# Fitting an antibody to the RNA-binding domain of ribonuclease 3

A histidine at the end of a helix marks this site, with a glutamate on one side and a lysine on the other. Beside it lies a nonpolar patch of valine, isoleucine and leucine. The target is the double-stranded RNA-binding (DRBM) domain of *Thermotoga* ribonuclease 3, and the binder is an antibody Fv. All structures here are models, and every binding outcome is a prediction drawn from them, not a measurement.

Target sequence: DYKTALQEIVQSEHKVPPEYVLVRTEKNDGDRIFVVEVRVDGKTIATGRGRTKKEAEKEAARIAYEKLLK

Starting Fv: VH: EVQLVQSGAEVKKPGASVKVSCKASGYTFTSYYMHWVRQAPGQGLEWMGRIDPEDGETNYAQKFQGRVTMTRDTSISTAYMELSRLRSDDTAVYYCARSASGYWGQGTLVTVSS VL: QSVLTQPPSVSEAPRQRVTISCSGSSSISGLVIFHWYQQLPGKAPKLLIYYNFLRAAGVSDRFSGSKSGTSASLAISGLQSEDEADYYCAAWDLILKRSVFGGGTKLTVL

Folding the sequences together gives this model.
Amino acid sequence: DYKTALQEIVQSEHKVPPEYVLVRTEKNDGDRIFVVEVRVDGKTIATGRGRTKKEAEKEAARIAYEKLLK
Amino acid sequence: EVQLVQSGAEVKKPGASVKVSCKASGYTFTSYYMHWVRQAPGQGLEWMGRIDPEDGETNYAQKFQGRVTMTRDTSISTAYMELSRLRSDDTAVYYCARSASGYWGQGTLVTVSS
Amino acid sequence: QSVLTQPPSVSEAPRQRVTISCSGSSSISGLVIFHWYQQLPGKAPKLLIYYNFLRAAGVSDRFSGSKSGTSASLAISGLQSEDEADYYCAAWDLILKRSVFGGGTKLTVL
């Protein structure tokens, strides 16, 4: 679970967990796409997109994890 | 506005101890680790350790194990670093820094000389 | 046998781009996060880049960071005389919960 893995990374250095912020919803031919940012200390690490807020958060966490460790 | 204000310069003899303070303001003191970093004259930065101000737990660099003690007083939002059995090569500017290093104190010069 | 190796100095002309490397030794774990600091003469270090690539508050987009495995790189574009400083990489070891600094790089803008 990338959200849990990312939380462990961020808390090891900052103590506070990452924050997930819904920044917009995009409409595209009847489909709704949620755009979520994951932030550390107020700074965006990554942005995720998904058909639900939960999916967008998981995508943001995965992208952030990969940016930090791969 | 986040500020870290350190105690003033100190002159010590070999064998003595020094305790440097770092008073935090502008944020919740217990929400971030406090790190201590030193810099000998003309040299680079050297990480000494960190303390969790919430519960007092510490992680020290191996080089300083047994000589460094980091503490805090949450009632006055102040972190402390004590270095014992001082030697001349402990002469350095000592800095506190919030978390991994977002904000730094102004530095405290500790001079160890006979 | 530095844990993090940086070139002792780099130089480049104004308005050009420079890259400062930071290479981890075999003793660094495979799970590290890099930060970069700028230190002007007589001043405390200032955070430039954290979490490999995030710019700290107030840091120009002329500064960028990247990571590849146990190595990191700081790039500075559009060099200005104000960029003359010492630059340090630091690695936070996610397993040991400890930090280490590189030896520092002195940047000269010629």

HC and LC denote the antibody's heavy and light chains, each numbered sequentially rather than by an antibody scheme. Residues without either label belong to the target. Each trial is built on and compared with the reference, the best design so far.

## Trial 1: LC p.Ile33Phe/p.Tyr51Ala

LC Ile33 in CDR-L1 rests against Ile9 and Leu68, while LC Tyr51 in CDR-L2 lies across Val10, His14, Val40 and Leu68. The pair of replacements is predicted to be highly damaging. No reliable binding arrangement emerges. Crowding by phenylalanine, loss of the tyrosine ring, or both could be responsible.

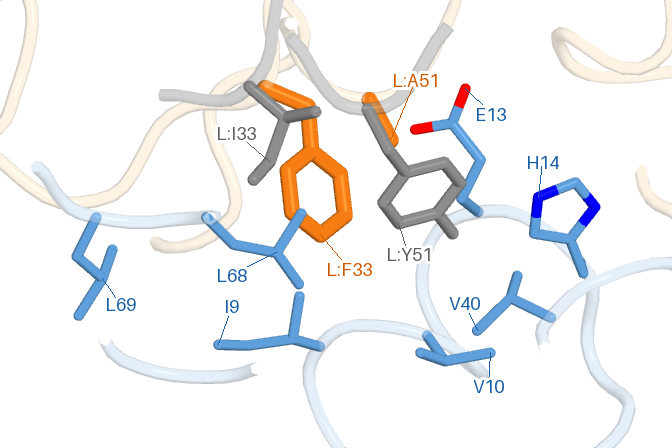
LC p.Ile33Phe/p.Tyr51Ala near Ile9, His14 and Leu68, with old side chains gray, new ones orange and target residues blue. In every panel, a dashed line is a polar contact in that particular model; the discussion ignores those that don't recur across predictions.

## Trial 2: HC p.Arg50Ser and LC p.Ala56Trp

HC Arg50 in CDR-H2 hydrogen-bonds to the Ser12 backbone, and LC Ala56 in CDR-L2 has no lasting target contact. The variant scores level with the reference, which stays. Serine loses the bond and tryptophan only grazes Asp41, while HC Tyr32 and HC Ala100 pick up His14. The arginine's bond seems dispensable, or else is compensated.

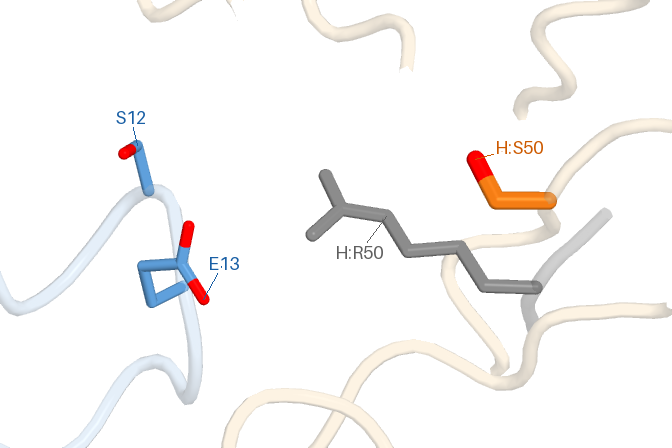
HC p.Arg50Ser with Ser12 and Glu13.

## Trial 3: LC p.Tyr50Arg

LC Tyr50, a framework residue, leans on His14 and Lys43. Arginine is predicted to be tolerated, with no gain, and is not kept. It forms salt bridges with Glu13 and Asp41 and hydrogen-bonds to His14, but LC His35 loses its bond to Glu13. The new charge pairs may merely offset lost contacts and the cost of shedding water.

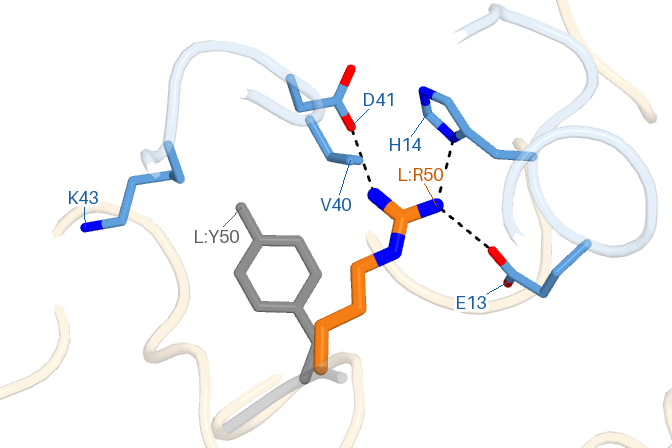
LC p.Tyr50Arg among Glu13, His14, Asp41 and Lys43.

## Trial 4: LC p.Ile33Ala

The CDR-L1 isoleucine contacting Ile9 and Leu68 is now replaced alone. Alanine is computed to be favorable, and this design becomes the reference. It only brushes Leu68, yet HC Tyr33 gains packing and a backbone-to-backbone hydrogen bond with His14, and HC Tyr32 reaches Val16. Removing bulk probably lets the target settle closer to the heavy chain.

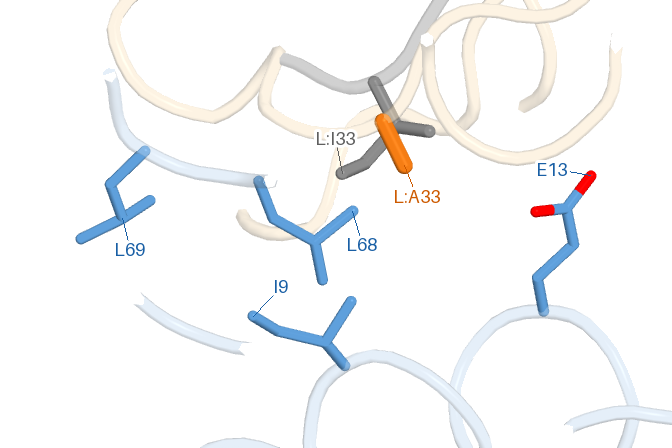
LC p.Ile33Ala beside Ile9, Leu68 and Leu69.

## Trial 5: LC p.Trp92Lys

LC Trp92 in CDR-L3 covers Ser12 and Glu13 and hydrogen-bonds to Ser12. With lysine, the design scores far below the reference. The model finds no dependable placement. Although a positive charge might seem suited to Glu13, a flexible lysine probably cannot substitute for the broad, rigid indole.

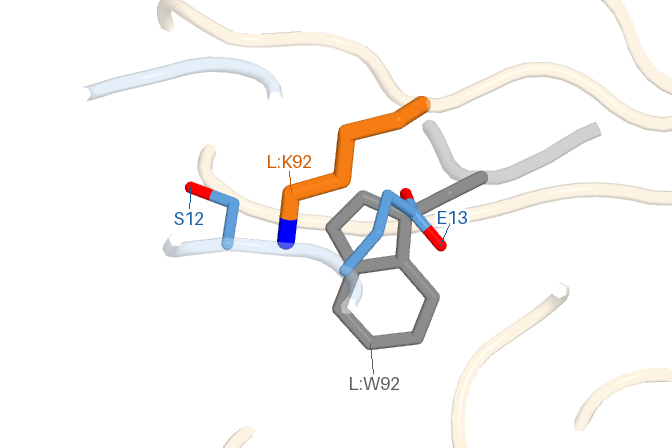
LC p.Trp92Lys with Ser12 and Glu13.

## Trial 6: HC p.Tyr33Leu and LC p.Tyr50His

HC Tyr33 in CDR-H1 spans Glu13, His14 and Lys15, its backbone bonded to that of His14. LC Tyr50 now only skims Val40. Together the replacements are predicted to destabilize the complex severely. Leucine retains only Lys15, and histidine scarcely reaches Lys43. Lost coverage of the helix end is a plausible cause, though neither change is tested alone.

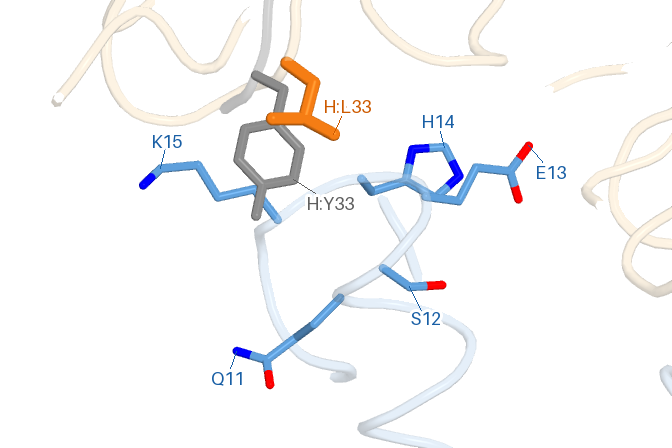
HC p.Tyr33Leu beside Glu13, His14 and Lys15.

## Trial 7: HC p.Ser31Phe

HC Ser31 in CDR-H1 makes glancing contact with His14, Lys15 and Val16. Phenylalanine is computed to be neutral, so the reference stands. The ring touches the same residues just as lightly, suggesting a rim position where extra nonpolar surface finds little to cover.

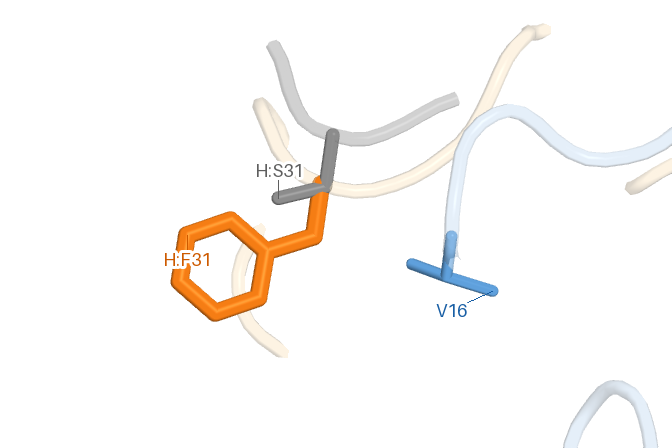
HC p.Ser31Phe near Val16.

## Trial 8: HC p.Ser31Gln

The same serine, at the fringe of His14 to Val16, becomes glutamine. This too is predicted to be tolerated without benefit and is set aside. Its contacts stay faint. With polar and aromatic side chains faring alike, the position probably contributes little.

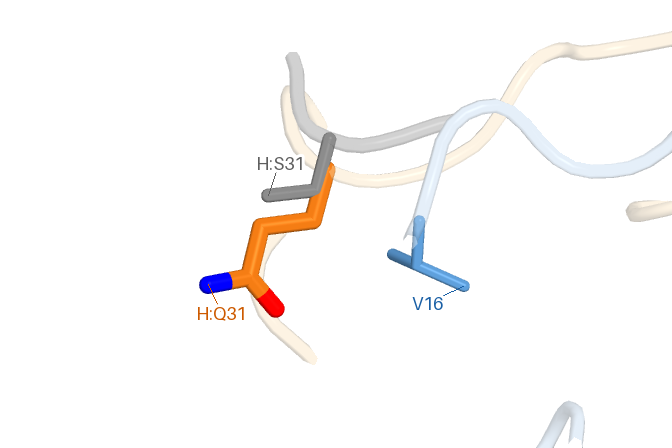
HC p.Ser31Gln near Val16.

## Trial 9: HC p.Tyr32Trp/p.Tyr33Glu

In CDR-H1, HC Tyr32 rests on Val16 and HC Tyr33 covers Glu13 through Lys15. The double replacement is computed to be strongly unfavorable. No credible complex results. Glutamate removes a ring and brings negative charge near Glu13, while tryptophan may crowd its neighbors. Their effects cannot be separated.

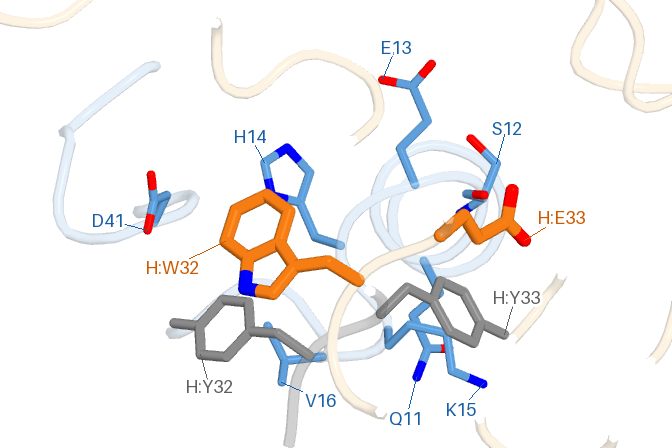
HC p.Tyr32Trp/p.Tyr33Glu with Gln11 through Val16 and Asp41.

## Trial 10: HC p.Tyr32Asp/p.Tyr33Asn

The same tyrosines, lying along Glu13 to Val16, give way to short polar residues. This variant scores far below the reference. Its position on the target is uncertain, plausibly because neither new side chain offers a broad packing surface.

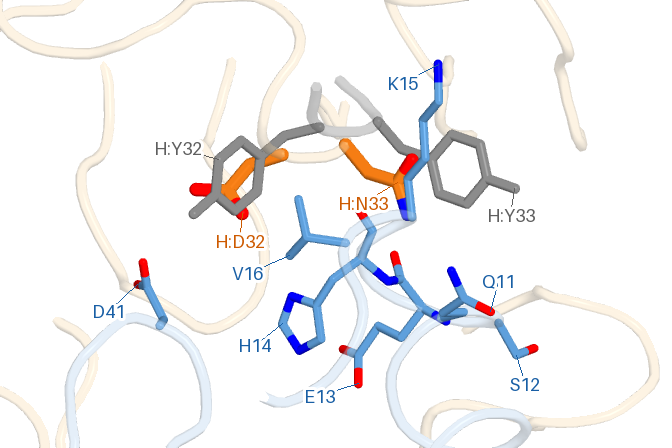
HC p.Tyr32Asp/p.Tyr33Asn overlaid on the earlier design's pose, with Gln11 through Val16 and Asp41.

## Trial 11: HC p.Ser99Ile and LC p.Phe53Ser

HC Ser99 in CDR-H3 hydrogen-bonds to His14, and LC Phe53 in CDR-L2 lies against the target's Lys67. The combination is predicted to stabilize the complex, and both changes enter the reference. Neither new residue holds a target contact. Instead, HC Ala100 meets Glu13, the HC Ser101 backbone bonds to Lys43, and LC Tyr50 bonds to the Thr44 backbone, while HC Tyr33 loses its backbone bond. The benefit appears indirect and cannot be assigned to either replacement.

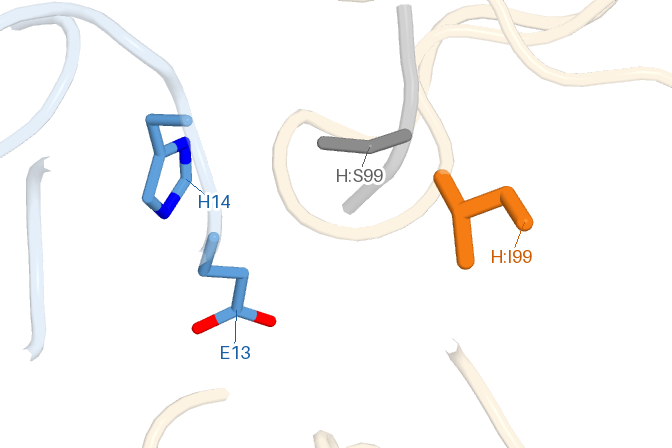
HC p.Ser99Ile near Glu13 and His14.

## Trial 12: LC p.Tyr50Phe

LC Tyr50 now contacts Lys43 and Ile45 and hydrogen-bonds to the Thr44 backbone. Removing its hydroxyl is computed to be neutral, leaving the reference in place. Phenylalanine keeps only Lys43, while HC Tyr33 regains its bond to His14. The Thr44 bond seems readily traded for others.

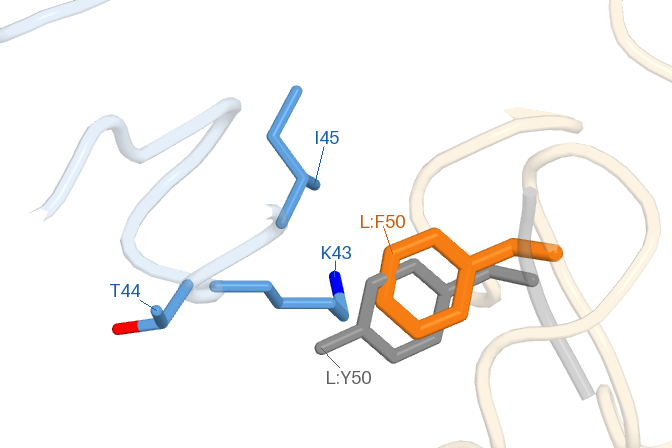
LC p.Tyr50Phe beside Lys43, Thr44 and Ile45.

## Trial 13: HC p.Asp52Thr and LC p.Tyr50Phe

HC Asp52 in CDR-H2 forms a salt bridge with Lys15, and LC Tyr50 lies along Lys43 to Ile45. Replacing both is predicted to be damaging. Phenylalanine again keeps Lys43, and threonine touches Lys15 without pairing with its charge. Since the phenylalanine alone is neutral, the lost salt bridge is the likely cause.

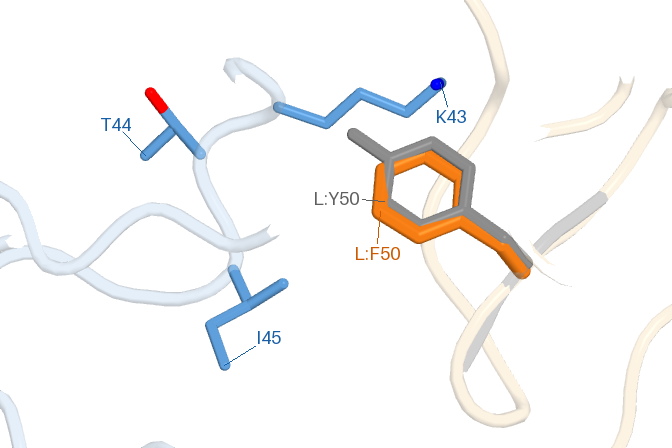
LC p.Tyr50Phe, in the double variant, with Lys43, Thr44 and Ile45.

## Trial 14: HC p.Tyr32Asp

HC Tyr32 now rests on Val16 and Asp41 and hydrogen-bonds to the latter. Aspartate scores below the reference. It gives up those interactions and sets its carboxylate close to Asp41, so repulsion probably adds to the loss of packing.

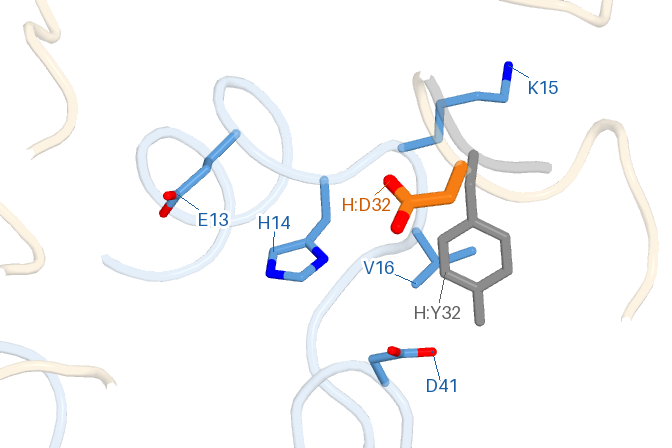
HC p.Tyr32Asp near Val16 and Asp41.

## Trial 15: HC p.Tyr33Pro

HC Tyr33 still stretches across Glu13, His14 and Lys15. Proline is predicted to destabilize the complex greatly. No trustworthy pose is obtained. Proline removes the aromatic surface, lacks a backbone NH and may distort CDR-H1.

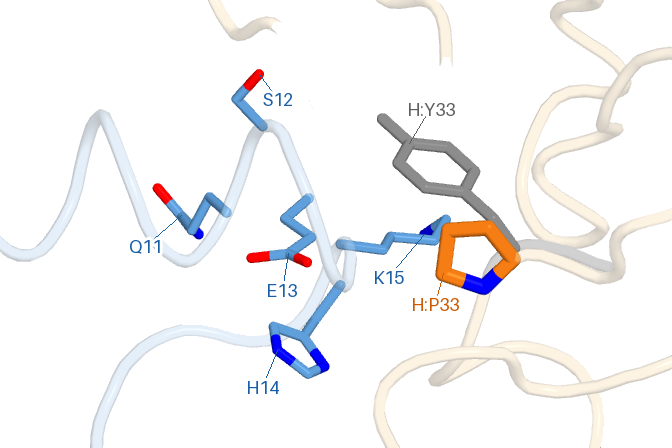
HC p.Tyr33Pro superimposed on the earlier design's pose, with Gln11 through Lys15.

## Trial 16: HC p.Tyr103Ala

HC Tyr103 in CDR-H3 has only a passing contact with Asp41. Alanine is computed to be unfavorable. It makes no stable contact, HC Ala100 leaves Glu13, and HC Ser101 loses a hydrogen bond to Asp41. The tyrosine may brace the loop so that its neighbors can reach the target.

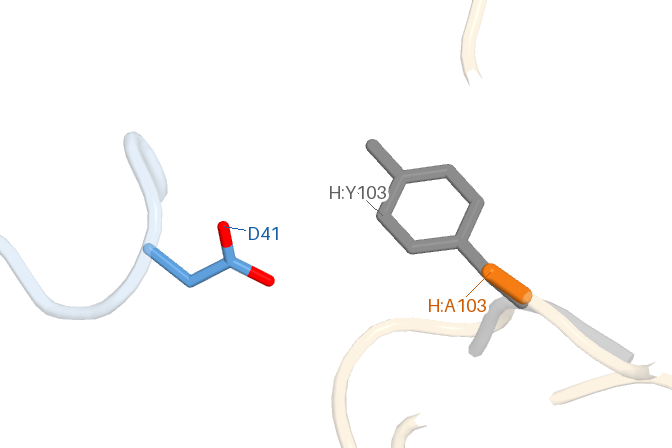
HC p.Tyr103Ala near Asp41.

## Trial 17: LC p.Asn52Ala

LC Asn52 in CDR-L2 hydrogen-bonds to the backbone of the target's Lys67. Alanine is predicted to be advantageous and joins the reference. It just grazes Leu68, but HC Tyr33 recovers its backbone bond with His14, and HC Ala100 also meets that histidine. As in trial 4, trimming the light chain may let the heavy chain fit more closely.

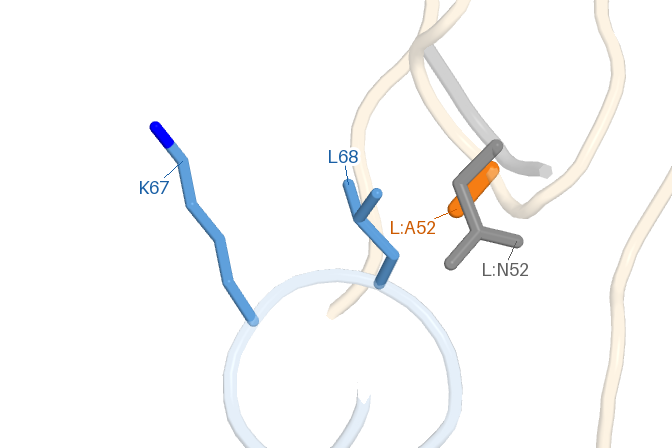
LC p.Asn52Ala beside the target's Lys67 and Leu68.

## Trial 18: HC p.Tyr32Phe and LC p.Tyr51Arg

HC Tyr32 contacts Val16 and bonds to Asp41. LC Tyr51 hydrogen-bonds to His14 and covers Val40, Ile45, Leu68 and Leu69. The variant scores far below the reference. Phenylalanine keeps its packing but loses the Asp41 bond. Arginine pairs with Glu13 and retains His14 and Ile45, yet abandons Val40 and both leucines. Uncovering that nonpolar patch is a likely cost, though the missing HC hydroxyl may share the blame.

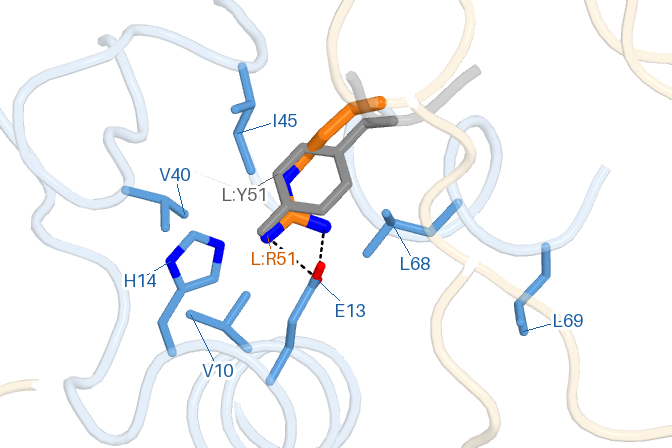
LC p.Tyr51Arg among Glu13, His14, Val40, Ile45, Leu68 and Leu69.

## The resulting design

The best design comes from trial 17 and carries HC p.Ser99Ile and LC p.Ile33Ala/p.Asn52Ala/p.Phe53Ser. It scores far above the starting Fv, with a confidently modeled interface.

Final Fv: VH: EVQLVQSGAEVKKPGASVKVSCKASGYTFTSYYMHWVRQAPGQGLEWMGRIDPEDGETNYAQKFQGRVTMTRDTSISTAYMELSRLRSDDTAVYYCARIASGYWGQGTLVTVSS VL: QSVLTQPPSVSEAPRQRVTISCSGSSSISGLVAFHWYQQLPGKAPKLLIYYASLRAAGVSDRFSGSKSGTSASLAISGLQSEDEADYYCAAWDLILKRSVFGGGTKLTVL

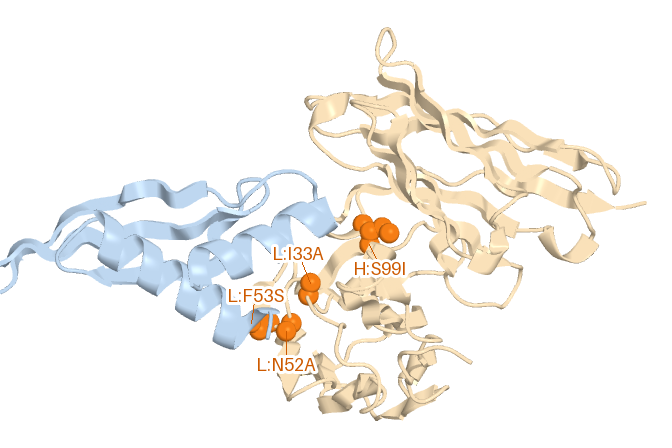
The final complex, with the target pale blue, the binder pale orange and side chains that differ from the start as orange spheres.

## What this target wants

The predictions favor broad aromatic side chains around the helix end: HC Tyr33 across Glu13 to Lys15, and LC Trp92 over Ser12 and Glu13. They also appear to favor LC Tyr51 linking His14 to the nonpolar patch, although it is only changed alongside other residues.

Charged target residues call for well-placed partners. Lys15 pairs with acidic HC Asp52 and HC Glu54, while Asp41 is met by HC Arg98 and the hydroxyls of HC Tyr32 and HC Ser101. HC Tyr103 seems worth keeping as support.

Near the C-terminal helix, the predictions favor small side chains, namely alanine at LC 33 and LC 52, even at the price of direct contacts. HC 31 and LC 50 accept some variation without gain. The changes to avoid are an acid facing Asp41, loss of the HC Asp52 charge, and trading a central aromatic ring for proline or a charged side chain.